# Nanobody mutations against a Gammaproteobacteria orphan protein

The target was an orphan protein from a Gammaproteobacteria bacterium.

Target sequence: MMSTLMIGLIPGELAAHQKKEAITRIIFNQRTSNIEIIHRFAIHDAEHASKKLFGTSFDILGNTFSQKHFADYVAKNFSLKNLSGDPLTISEVGFEIAGQYLWIYQETPLQADIKGFIIKNNALRDIWSDQVNLVNIERNKTVRSLIFKSSLDEQQLTF

Starting nanobody binder, numbered sequentially along the chain: QVQLQESGGGLVQAGGSLRLSCAASGSSGSFYAMGWYRQAPGKQRELVAVIKGQRIDYADSVKGRFTISRDNAKNTVYLQMDSLRPEDTAVYYCNAEIRENPGEDYWGQGTQVTVSS

Structure prediction before any mutation:
Amino acid sequence: MMSTLMIGLIPGELAAHQKKEAITRIIFNQRTSNIEIIHRFAIHDAEHASKKLFGTSFDILGNTFSQKHFADYVAKNFSLKNLSGDPLTISEVGFEIAGQYLWIYQETPLQADIKGFIIKNNALRDIWSDQVNLVNIERNKTVRSLIFKSSLDEQQLTF
Amino acid sequence: QVQLQESGGGLVQAGGSLRLSCAASGSSGSFYAMGWYRQAPGKQRELVAVIKGQRIDYADSVKGRFTISRDNAKNTVYLQMDSLRPEDTAVYYCNAEIRENPGEDYWGQGTQVTVSS
């Protein structure tokens, strides 16, 4: 008697559970005179990465210390420079758990006449070869996107 | 739609105190930043205080006199204003940003604070 096992295909979208992906938004806020930087990581990915990088006692959902440590790691792997190559000074704003995500907040003062960025965004790409970091730059009601994957360490965007 | 409702304004003598409240409601996500701005007649609207993540920022003119706080369970931000001066007279506006739409500002209708000599 032959048993036929039907393996159902997971419906169409490859993004959330089959990819390692993080999103960073860079927003020009004229009211505050700041460039706001908002990083979003899936809690599941942040947890696995923290245990691999920092030790098995790390617990992203369980304590603020683990969240802060991961946020500091993200900050170390992110940089902005102007097109002349001068680094922008980025300040920590905070972090929080909301929904299924760890949110990490930074900012830098809005500079007159900034014409673009040189961006590094390498968090989790140091441990996972298939990690993809999407950066969305939101300025003057437009969105420009950069994708950090494979061996790309820095990318340039001109406005 | 995000809506902001201010309360607590009024007339007070110099040296007195007021507490402003701003309750936020709507179907939007959590608030990234909540704070207070003020505008005196003939002047530009200026920041008074903001909570953004773990960071609290105050205008220099109110440091030590005003205290901002937030109740996340109620989506409400408060401004405790002590040692009030006539120059604090203004319309006070609540402001919020949400994480899902950063750079988009939501504003209350404003509440008048008047400090008499």
């Amino acid at each position: 008697m032959m048993s036929t096992l039907m393996i159902g295909l997971i419906p169409g979208e490859l993004a959330a559970h089959q990819k390692k992906e993080a999103i960073t938004r860079i927003i020009f806020n004229q009211r505050t005179s700041n460039i706001e930087i908002i990083h979003r990581f899936a809690i599941h990915d942040a947890e696995h990465a923290s245990k691999k990088l920092f030790g098995t006692s790390f617990d992203i959902l369980g304590n603020t210390f683990s969240q802060k440590h991961f946020a500091d790691y993200v900050a170390k792997n992110f940089s902005l420079k102007n097109l002349s190559g001068d680094p922008l000074t980025i300040s920590e704003v905070g972090f929080e758990i909301a929904g299924q995500y760890l949110w990490i907040y930074q900012e830098t003062p809005l500079q007159a006449d900034i014409k673009g960025f040189i961006i590094k965004n390498n968090a989790l790409r140091d441990i996972w070869s298939d990690q993809v970091n999407l950066v969305n730059i939101e300025r003057n009601k437009t969105v420009r996107s950069l994708i950090f994957k494979s061996s790309l360490d820095e990318q340039q965007l001109t406005f | 739609q995000v809506q902001l409702q201010e309360s607590g304004g009024g007339l007070v003598q110099a040296g007195g105190s007021l507490r402003l409240s701003c309750a936020a409601s709507g179907s939007s996500g959590s608030f990234y930043a909540m704070g207070w701005y003020r505008q005196a007649p003939g002047k530009q609207r200026e920041l008074v205080a903001v909570i953004k993540g773990q960071r609290i920022d105050y205008a220099d003119s109110v440091k030590g006199r005003f205290t901002i706080s937030r109740d996340n369970a109620k989506n409400t931000v408060y401004l405790q204003m002590d040692s009030l001066r006539p120059e604090d007279t203004a319309v006070y506006y609540c402001n919020a940003e949400i994480r899902e739409n950063p750079g988009e500002d939501y504003w209350g209708q404003g509440t008048q604070v008047t400090v008499s000599s």

All structures and effects described here were predicted by computer rather than measured.

## Step 1: asparagine 95 to glycine, asparagine 101 to lysine, glycine 103 to alanine

In the binder's CDR3, Asn95 hydrogen-bonded to target Arg31, while Asn101 grazed target Arg25 and Gly103 grazed target Ile27, Asn29 and Glu36. With these mutations the modelled interface deteriorated sharply, leaving the starting design as the incumbent. Gly95 held no stable contact, Lys101 and Ala103 were peripheral, and binder Gln54 lost its backbone bond to target Val93. Contacts were apparently surrendered without compensation.

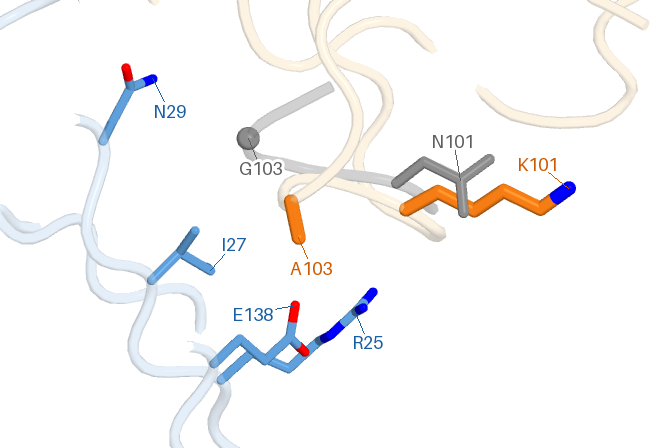
Glycine 103 to alanine and asparagine 101 to lysine, with old side chains gray, new ones orange, and target Arg25, Ile27, Asn29 and Glu138 blue. Throughout, dashed lines are the polar contacts of just the one model drawn; the description keeps to bonds found in a majority of the models.

## Step 2: arginine 99 to glutamine

Binder Arg99, in CDR3, formed a salt bridge with target Glu96 and lay against target Trp103 and Tyr105. Glutamine made the modelled interface deteriorate and was not kept. It hydrogen-bonded to target Glu96, Tyr105 and, through its backbone, Arg25, and still met Trp103. Neutral hydrogen bonds probably could not replace the charge pair.

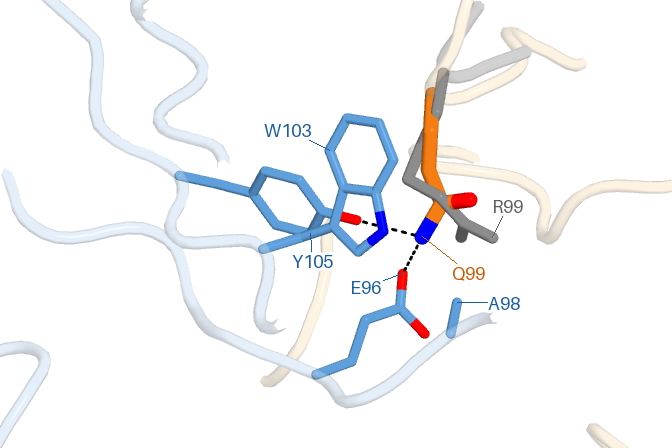
Arginine 99 to glutamine, beside target Glu96, Ala98, Trp103 and Tyr105.

## Step 3: phenylalanine 31 to isoleucine

Binder Phe31, in CDR1, only brushed target Glu96. The modelled interface was essentially unchanged, so the incumbent stood. Ile31 was equally marginal, suggesting that this side chain contributed little.

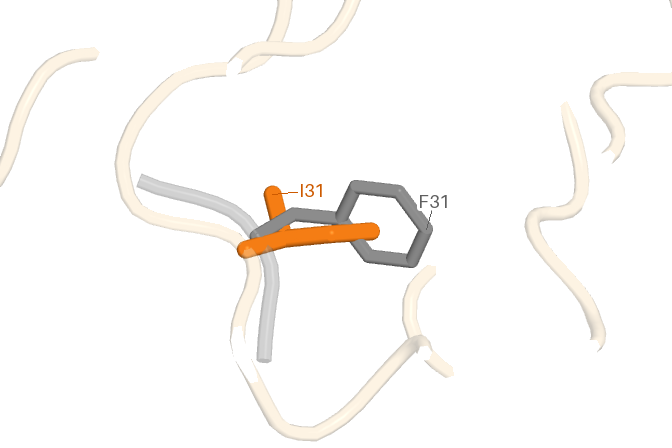
Phenylalanine 31 to isoleucine, with no target residue close enough to draw.

## Step 4: glutamate 97 to tyrosine, arginine 99 to lysine

Binder Glu97, in CDR3, hydrogen-bonded to target Asn29 and paired with Arg31, but sat near the like-charged Glu36. Binder Arg99 paired with target Glu96. A large deterioration of the modelled interface followed, and both mutations were dropped. The variant could not be placed reliably, so its contacts offered no explanation.

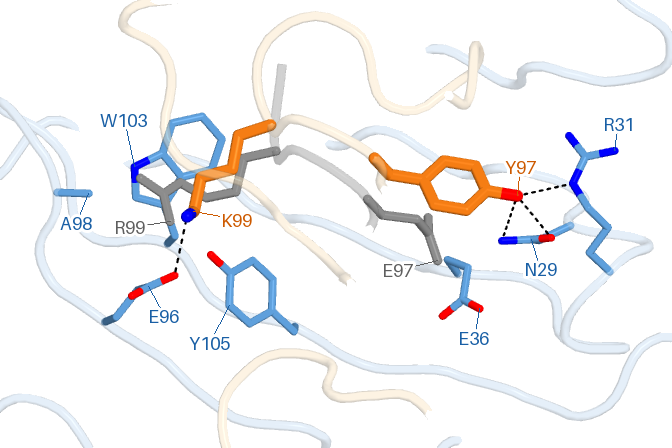
Arginine 99 to lysine and glutamate 97 to tyrosine, near target Asn29, Arg31, Glu36, Glu96, Trp103 and Tyr105.

## Step 5: arginine 55 to isoleucine, aspartate 105 to tryptophan

Binder Arg55, in CDR2, rested on target Val93 and formed a salt bridge with Glu107. Binder Asp105, in CDR3, formed another with target Arg31. The modelled interface deteriorated severely, and the incumbent stayed. No dependable binding arrangement emerged, plausibly because hydrophobic side chains could sustain neither charge pair.

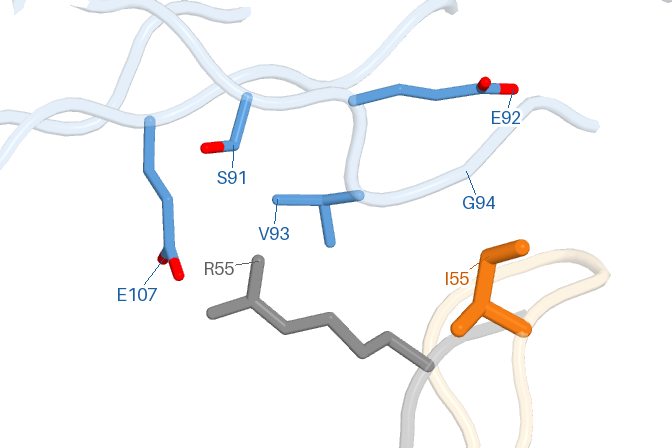
Arginine 55 to isoleucine, near target Ser91, Glu92, Val93, Gly94 and Glu107.

## Step 6: lysine 52 to leucine, arginine 99 to glutamate, aspartate 105 to glycine

Binder Lys52, in CDR2, touched target Val93 and paired with Glu107, while binder Arg99 and Asp105 paired with target Glu96 and Arg31. This combination was rejected after the modelled interface deteriorated greatly. The binder's position was uncertain. Removing those salt bridges and setting an acid opposite target Glu96 were likely liabilities.

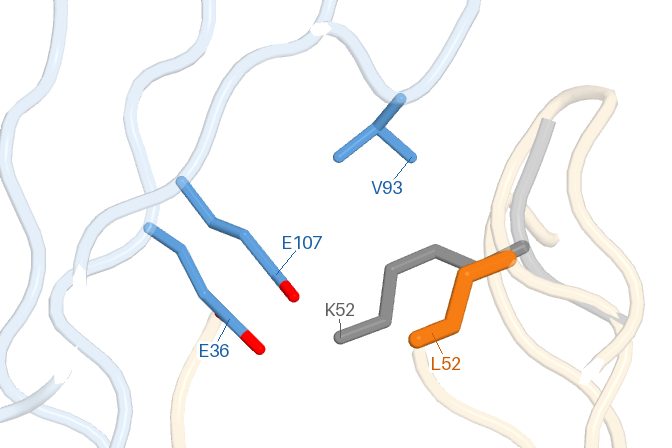
Lysine 52 to leucine, laid onto the incumbent's pose, near target Glu36, Val93 and Glu107.

## Step 7: glutamate 97 to phenylalanine, proline 102 to tyrosine

Binder Glu97 engaged target Asn29 and Arg31, and Pro102, in CDR3, nestled against target Arg25, Ile27 and Ile38. The modelled interface deteriorated markedly, and neither mutation was retained. Phe97 merely skimmed target Asn29 and Glu36, while Tyr102 moved to target Met1. Binder Tyr32 and Glu100 gained contacts, but Tyr37 and Gln54 lost hydrogen bonds. The rings may have fitted poorly and displaced the binder.

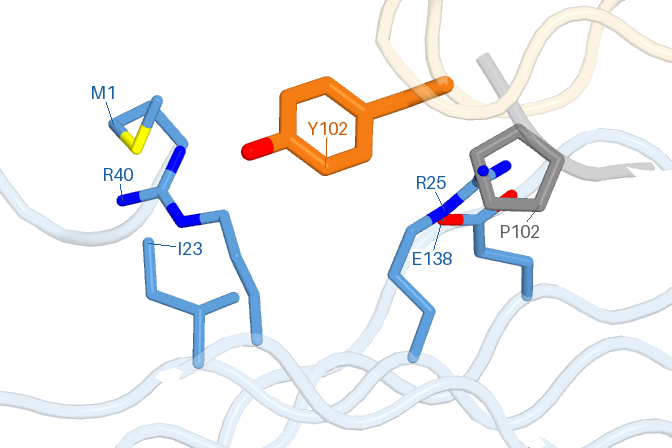
Proline 102 to tyrosine, with the old binder laid onto the new pose, near target Met1, Ile23, Arg25, Arg40 and Glu138.

## Step 8: tyrosine 32 to arginine, glycine 53 to tyrosine, arginine 99 to isoleucine

Binder Tyr32, in CDR1, leaned on target Ile38 and Tyr105. Binder Gly53, in CDR2, lightly touched target Val93 and Tyr105, and binder Arg99 paired with target Glu96. The modelled interface deteriorated heavily, so the incumbent remained. With no trustworthy pose, lost aromatic packing, crowding and lost charge were all possible causes.

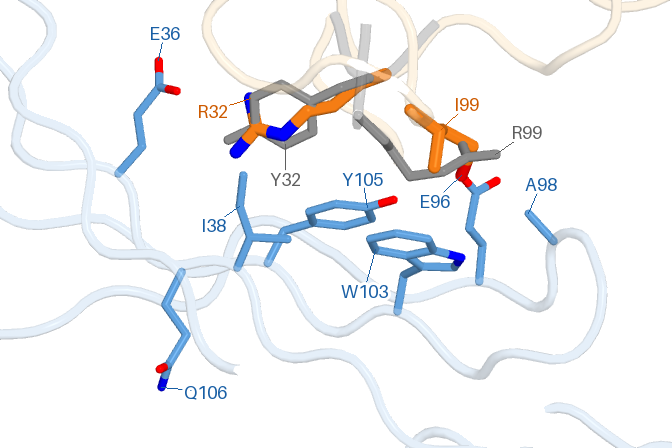
Tyrosine 32 to arginine and arginine 99 to isoleucine, near target Glu36, Ile38, Glu96, Trp103 and Tyr105.

## Step 9: glutamate 97 to alanine, proline 102 to tyrosine, aspartate 105 to proline

Binder Glu97 and Asp105 both paired with target Arg31, and binder Pro102 covered target Arg25, Ile27 and Ile38. The result was a steep deterioration of the modelled interface, and the variant was discarded. Its placement was unresolved. Stripping both acids from target Arg31 while adding a ring and a backbone constraint may have disrupted CDR3.

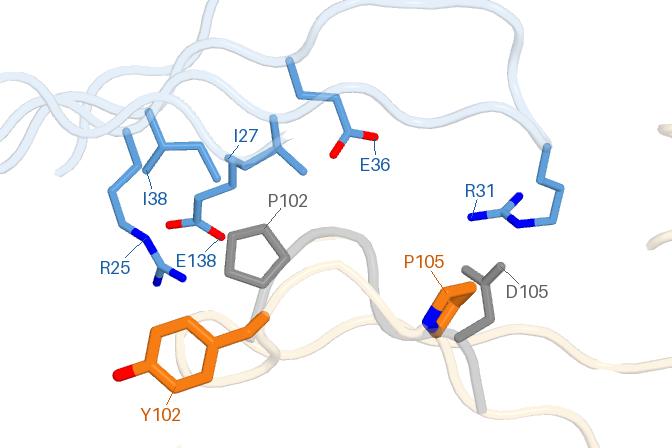
Proline 102 to tyrosine and aspartate 105 to proline, laid onto the incumbent's pose, near target Arg25, Ile27, Arg31 and Ile38.

## Step 10: asparagine 95 to serine, glutamate 97 to aspartate

Binder Asn95 hydrogen-bonded to target Arg31, and binder Glu97 reached both Arg31 and Asn29. Although conservative, the mutations made the modelled interface deteriorate greatly and were abandoned. Asp97 kept the salt bridge but lost target Asn29, and Ser95 hardly reached target Arg31. Shorter side chains may explain the missing bonds, though not clearly the size of the decline.

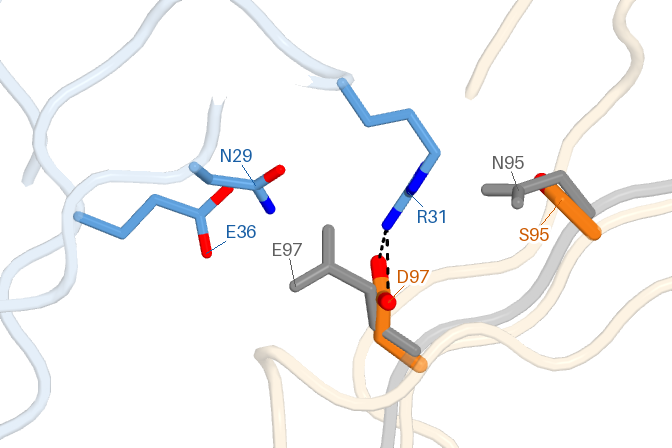
Glutamate 97 to aspartate and asparagine 95 to serine, beside target Asn29, Arg31 and Glu36.

## Step 11: tyrosine 32 to phenylalanine, glutamine 54 to arginine, arginine 99 to valine

Binder Tyr32 contacted target Ile38 and Tyr105, and binder Arg99 paired with target Glu96. Gln54, in CDR2, ran along target Val93 to Phe95, hydrogen-bonding to that strand's backbone. The modelled interface deteriorated sharply, and the starting design remained the incumbent. Phe32 and Arg54 preserved most contacts. Val99 packed against target Ile38, Trp103 and Tyr105 but could not pair with Glu96, a plausible cost given step 2. Binder Glu97 also lost its salt bridge.

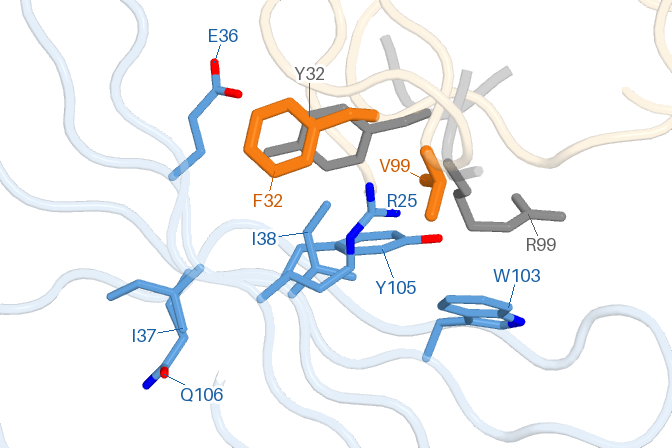
Arginine 99 to valine and tyrosine 32 to phenylalanine, near target Arg25, Glu36, Ile38, Trp103 and Tyr105.

## Step 12: serine 28 to threonine, glycine 53 to valine, proline 102 to leucine

Binder Ser28, in CDR1, had no persistent contact. Binder Gly53 grazed target Val93 and Tyr105, and binder Pro102 lay on target Arg25, Ile27 and Ile38. The modelled interface improved, and this variant became the incumbent. Val53 packed against target Val93, Gly94 and Tyr105, Leu102 sat on target Ile27 and Ile38, and Thr28 stayed clear. Binder Arg55 gained a hydrogen bond to the target Glu92 backbone, while Gln54 and Glu100 lost backbone bonds. Better hydrophobic filling was the likely benefit, though no mutation was isolated.

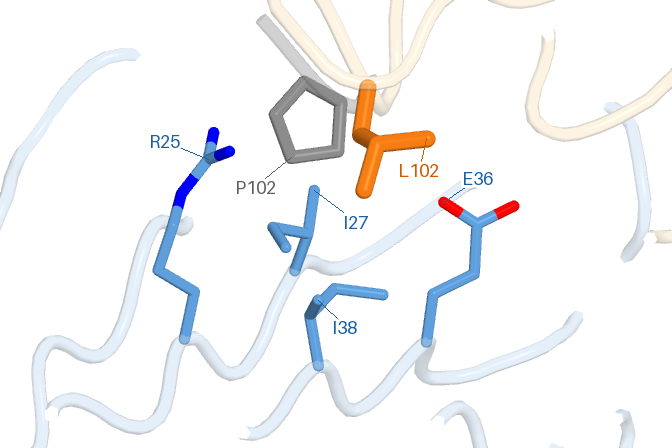
Proline 102 to leucine, beside target Arg25, Ile27, Glu36 and Ile38.

## Step 13: valine 53 to isoleucine, glycine 103 to valine

Binder Val53 covered target Val93, Gly94 and Tyr105, while binder Gly103 skimmed target Ile27, Asn29 and Glu36. Together the mutations improved the modelled interface, and both were carried forward. Ile53 additionally reached target Phe95. Val103 packed on target Asn29 and bonded through its backbone to Arg31, and the binder Leu102 backbone bonded to both. Closer packing apparently outweighed hydrogen bonds lost by binder Tyr37, Arg55 and Asn95.

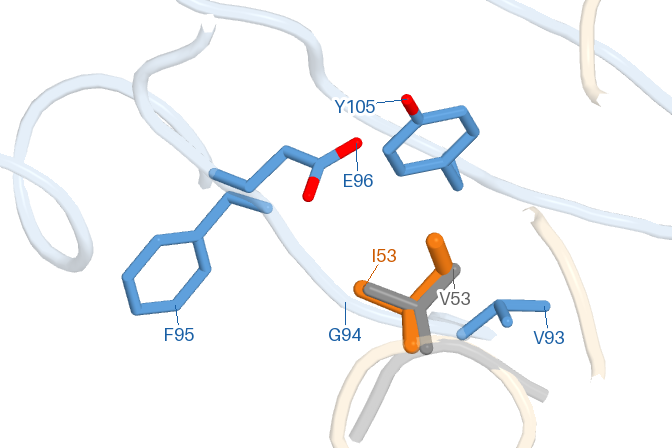
Valine 53 to isoleucine, beside target Val93, Gly94, Phe95, Glu96 and Tyr105.

## Step 14: leucine 102 to tryptophan, valine 103 to tyrosine

Binder Leu102 rested on target Glu36 and Ile38, Val103 rested on target Asn29, and both made backbone hydrogen bonds to the target. The modelled interface deteriorated drastically, and the step 13 design stood. Trp102 shifted to target Arg25 and Ile27, Tyr103 only brushed target Glu138, and those backbone bonds vanished. The aromatics were probably too bulky to seat the loop.

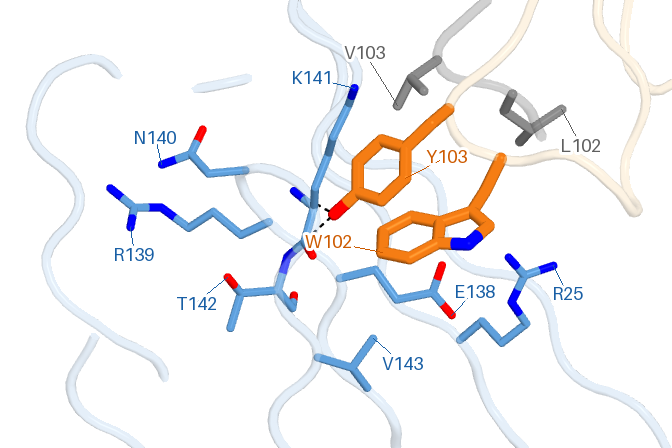
Leucine 102 to tryptophan and valine 103 to tyrosine, near target Arg25 and the stretch from Glu138 to Val143.

## Step 15: glutamate 97 to arginine

Binder Glu97 paired with target Arg31 but remained close to the acidic Glu36. Reversing its charge improved the modelled interface and gave a new incumbent. Arg97 formed a salt bridge with target Glu36, at the price of lying near Arg31. Binder Tyr37 and Arg55 regained hydrogen bonds, while Lys52, Arg99 and Leu102 shed some contacts. Relieving repulsion with target Glu36 probably helped, with binder Asp105 still there to pair with Arg31.

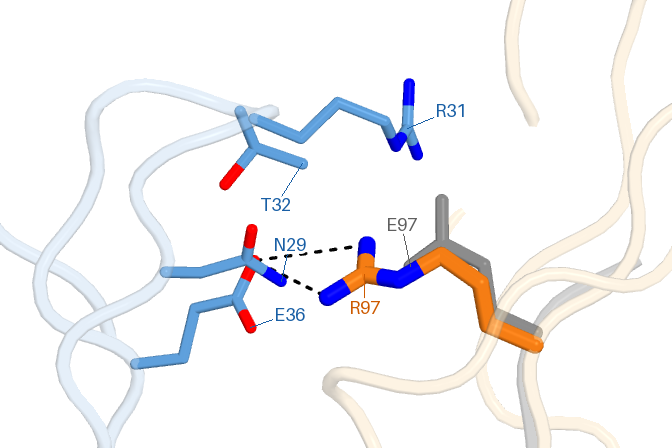
Glutamate 97 to arginine, beside target Asn29, Arg31, Thr32 and Glu36.

## Step 16: arginine 97 to serine, glutamate 100 to aspartate

Binder Arg97 paired with target Glu36, and Glu100, in CDR3, grazed target Arg25. The modelled interface held about level, and the incumbent was retained. Ser97 scarcely touched target Arg31, Asp100 stayed marginal, and neighbouring contacts were reshuffled. Removing the acid at position 97 may therefore have mattered more than adding a salt bridge.

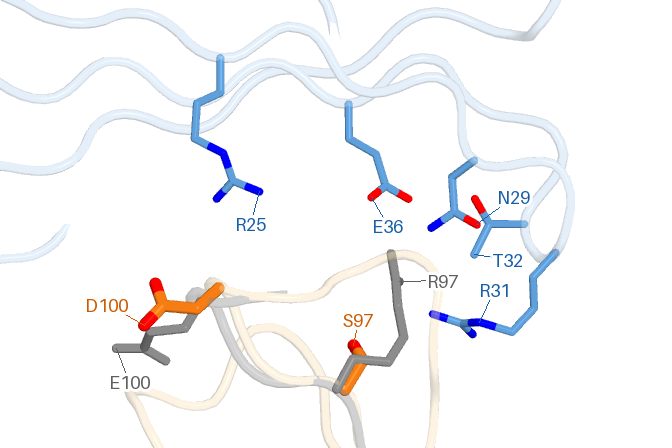
Arginine 97 to serine and glutamate 100 to aspartate, near target Arg25, Asn29, Arg31, Thr32 and Glu36.

## The resulting design

The best design came from step 15 and carried Thr28, Ile53, Arg97, Leu102 and Val103. Its modelled interface was confidently predicted and greatly improved over the start.

Final sequence: QVQLQESGGGLVQAGGSLRLSCAASGSTGSFYAMGWYRQAPGKQRELVAVIKIQRIDYADSVKGRFTISRDNAKNTVYLQMDSLRPEDTAVYYCNARIRENLVEDYWGQGTQVTVSS

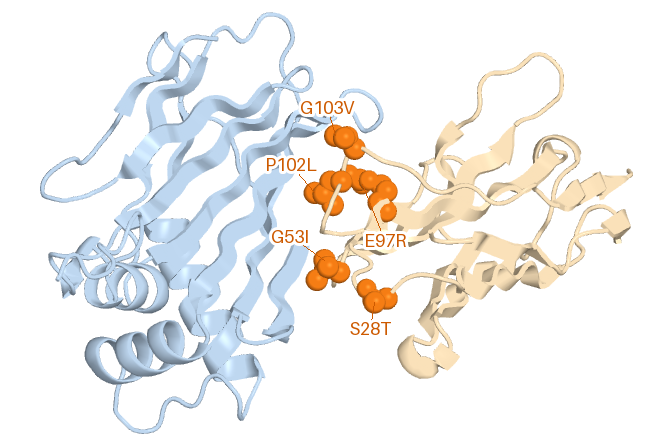
The final complex, with the target pale blue, the binder pale orange, and side chains differing from the start as orange spheres.

## What the predictions favored

On this largely β-strand surface, the predictions favored medium-sized aliphatic side chains: binder Ile53 against target Val93 to Phe95 and Tyr105, Leu102 against target Ile27 and Ile38, and Val103 beside it. These arrived in combinations, so their individual contributions remained uncertain. Binder Tyr32 added aromatic packing, and Gln54 and Arg55 hydrogen-bonded to the target's strand backbone.

Charges were best matched locally, with binder Arg99 facing target Glu96, Lys52 and Arg55 facing target Glu107, and Asp105 facing target Arg31, supported by framework Tyr37 and Trp107. Among these, only Arg99 was tested alone. In the later designs, position 97, near target Glu36, favored arginine over glutamate and appeared to tolerate serine.

The changes to avoid, judging mostly from combined mutations, were aromatics at binder positions 53, 97, 102 and 103, smaller residues at 95, and loss of the charges at 52, 55, 99 and 105.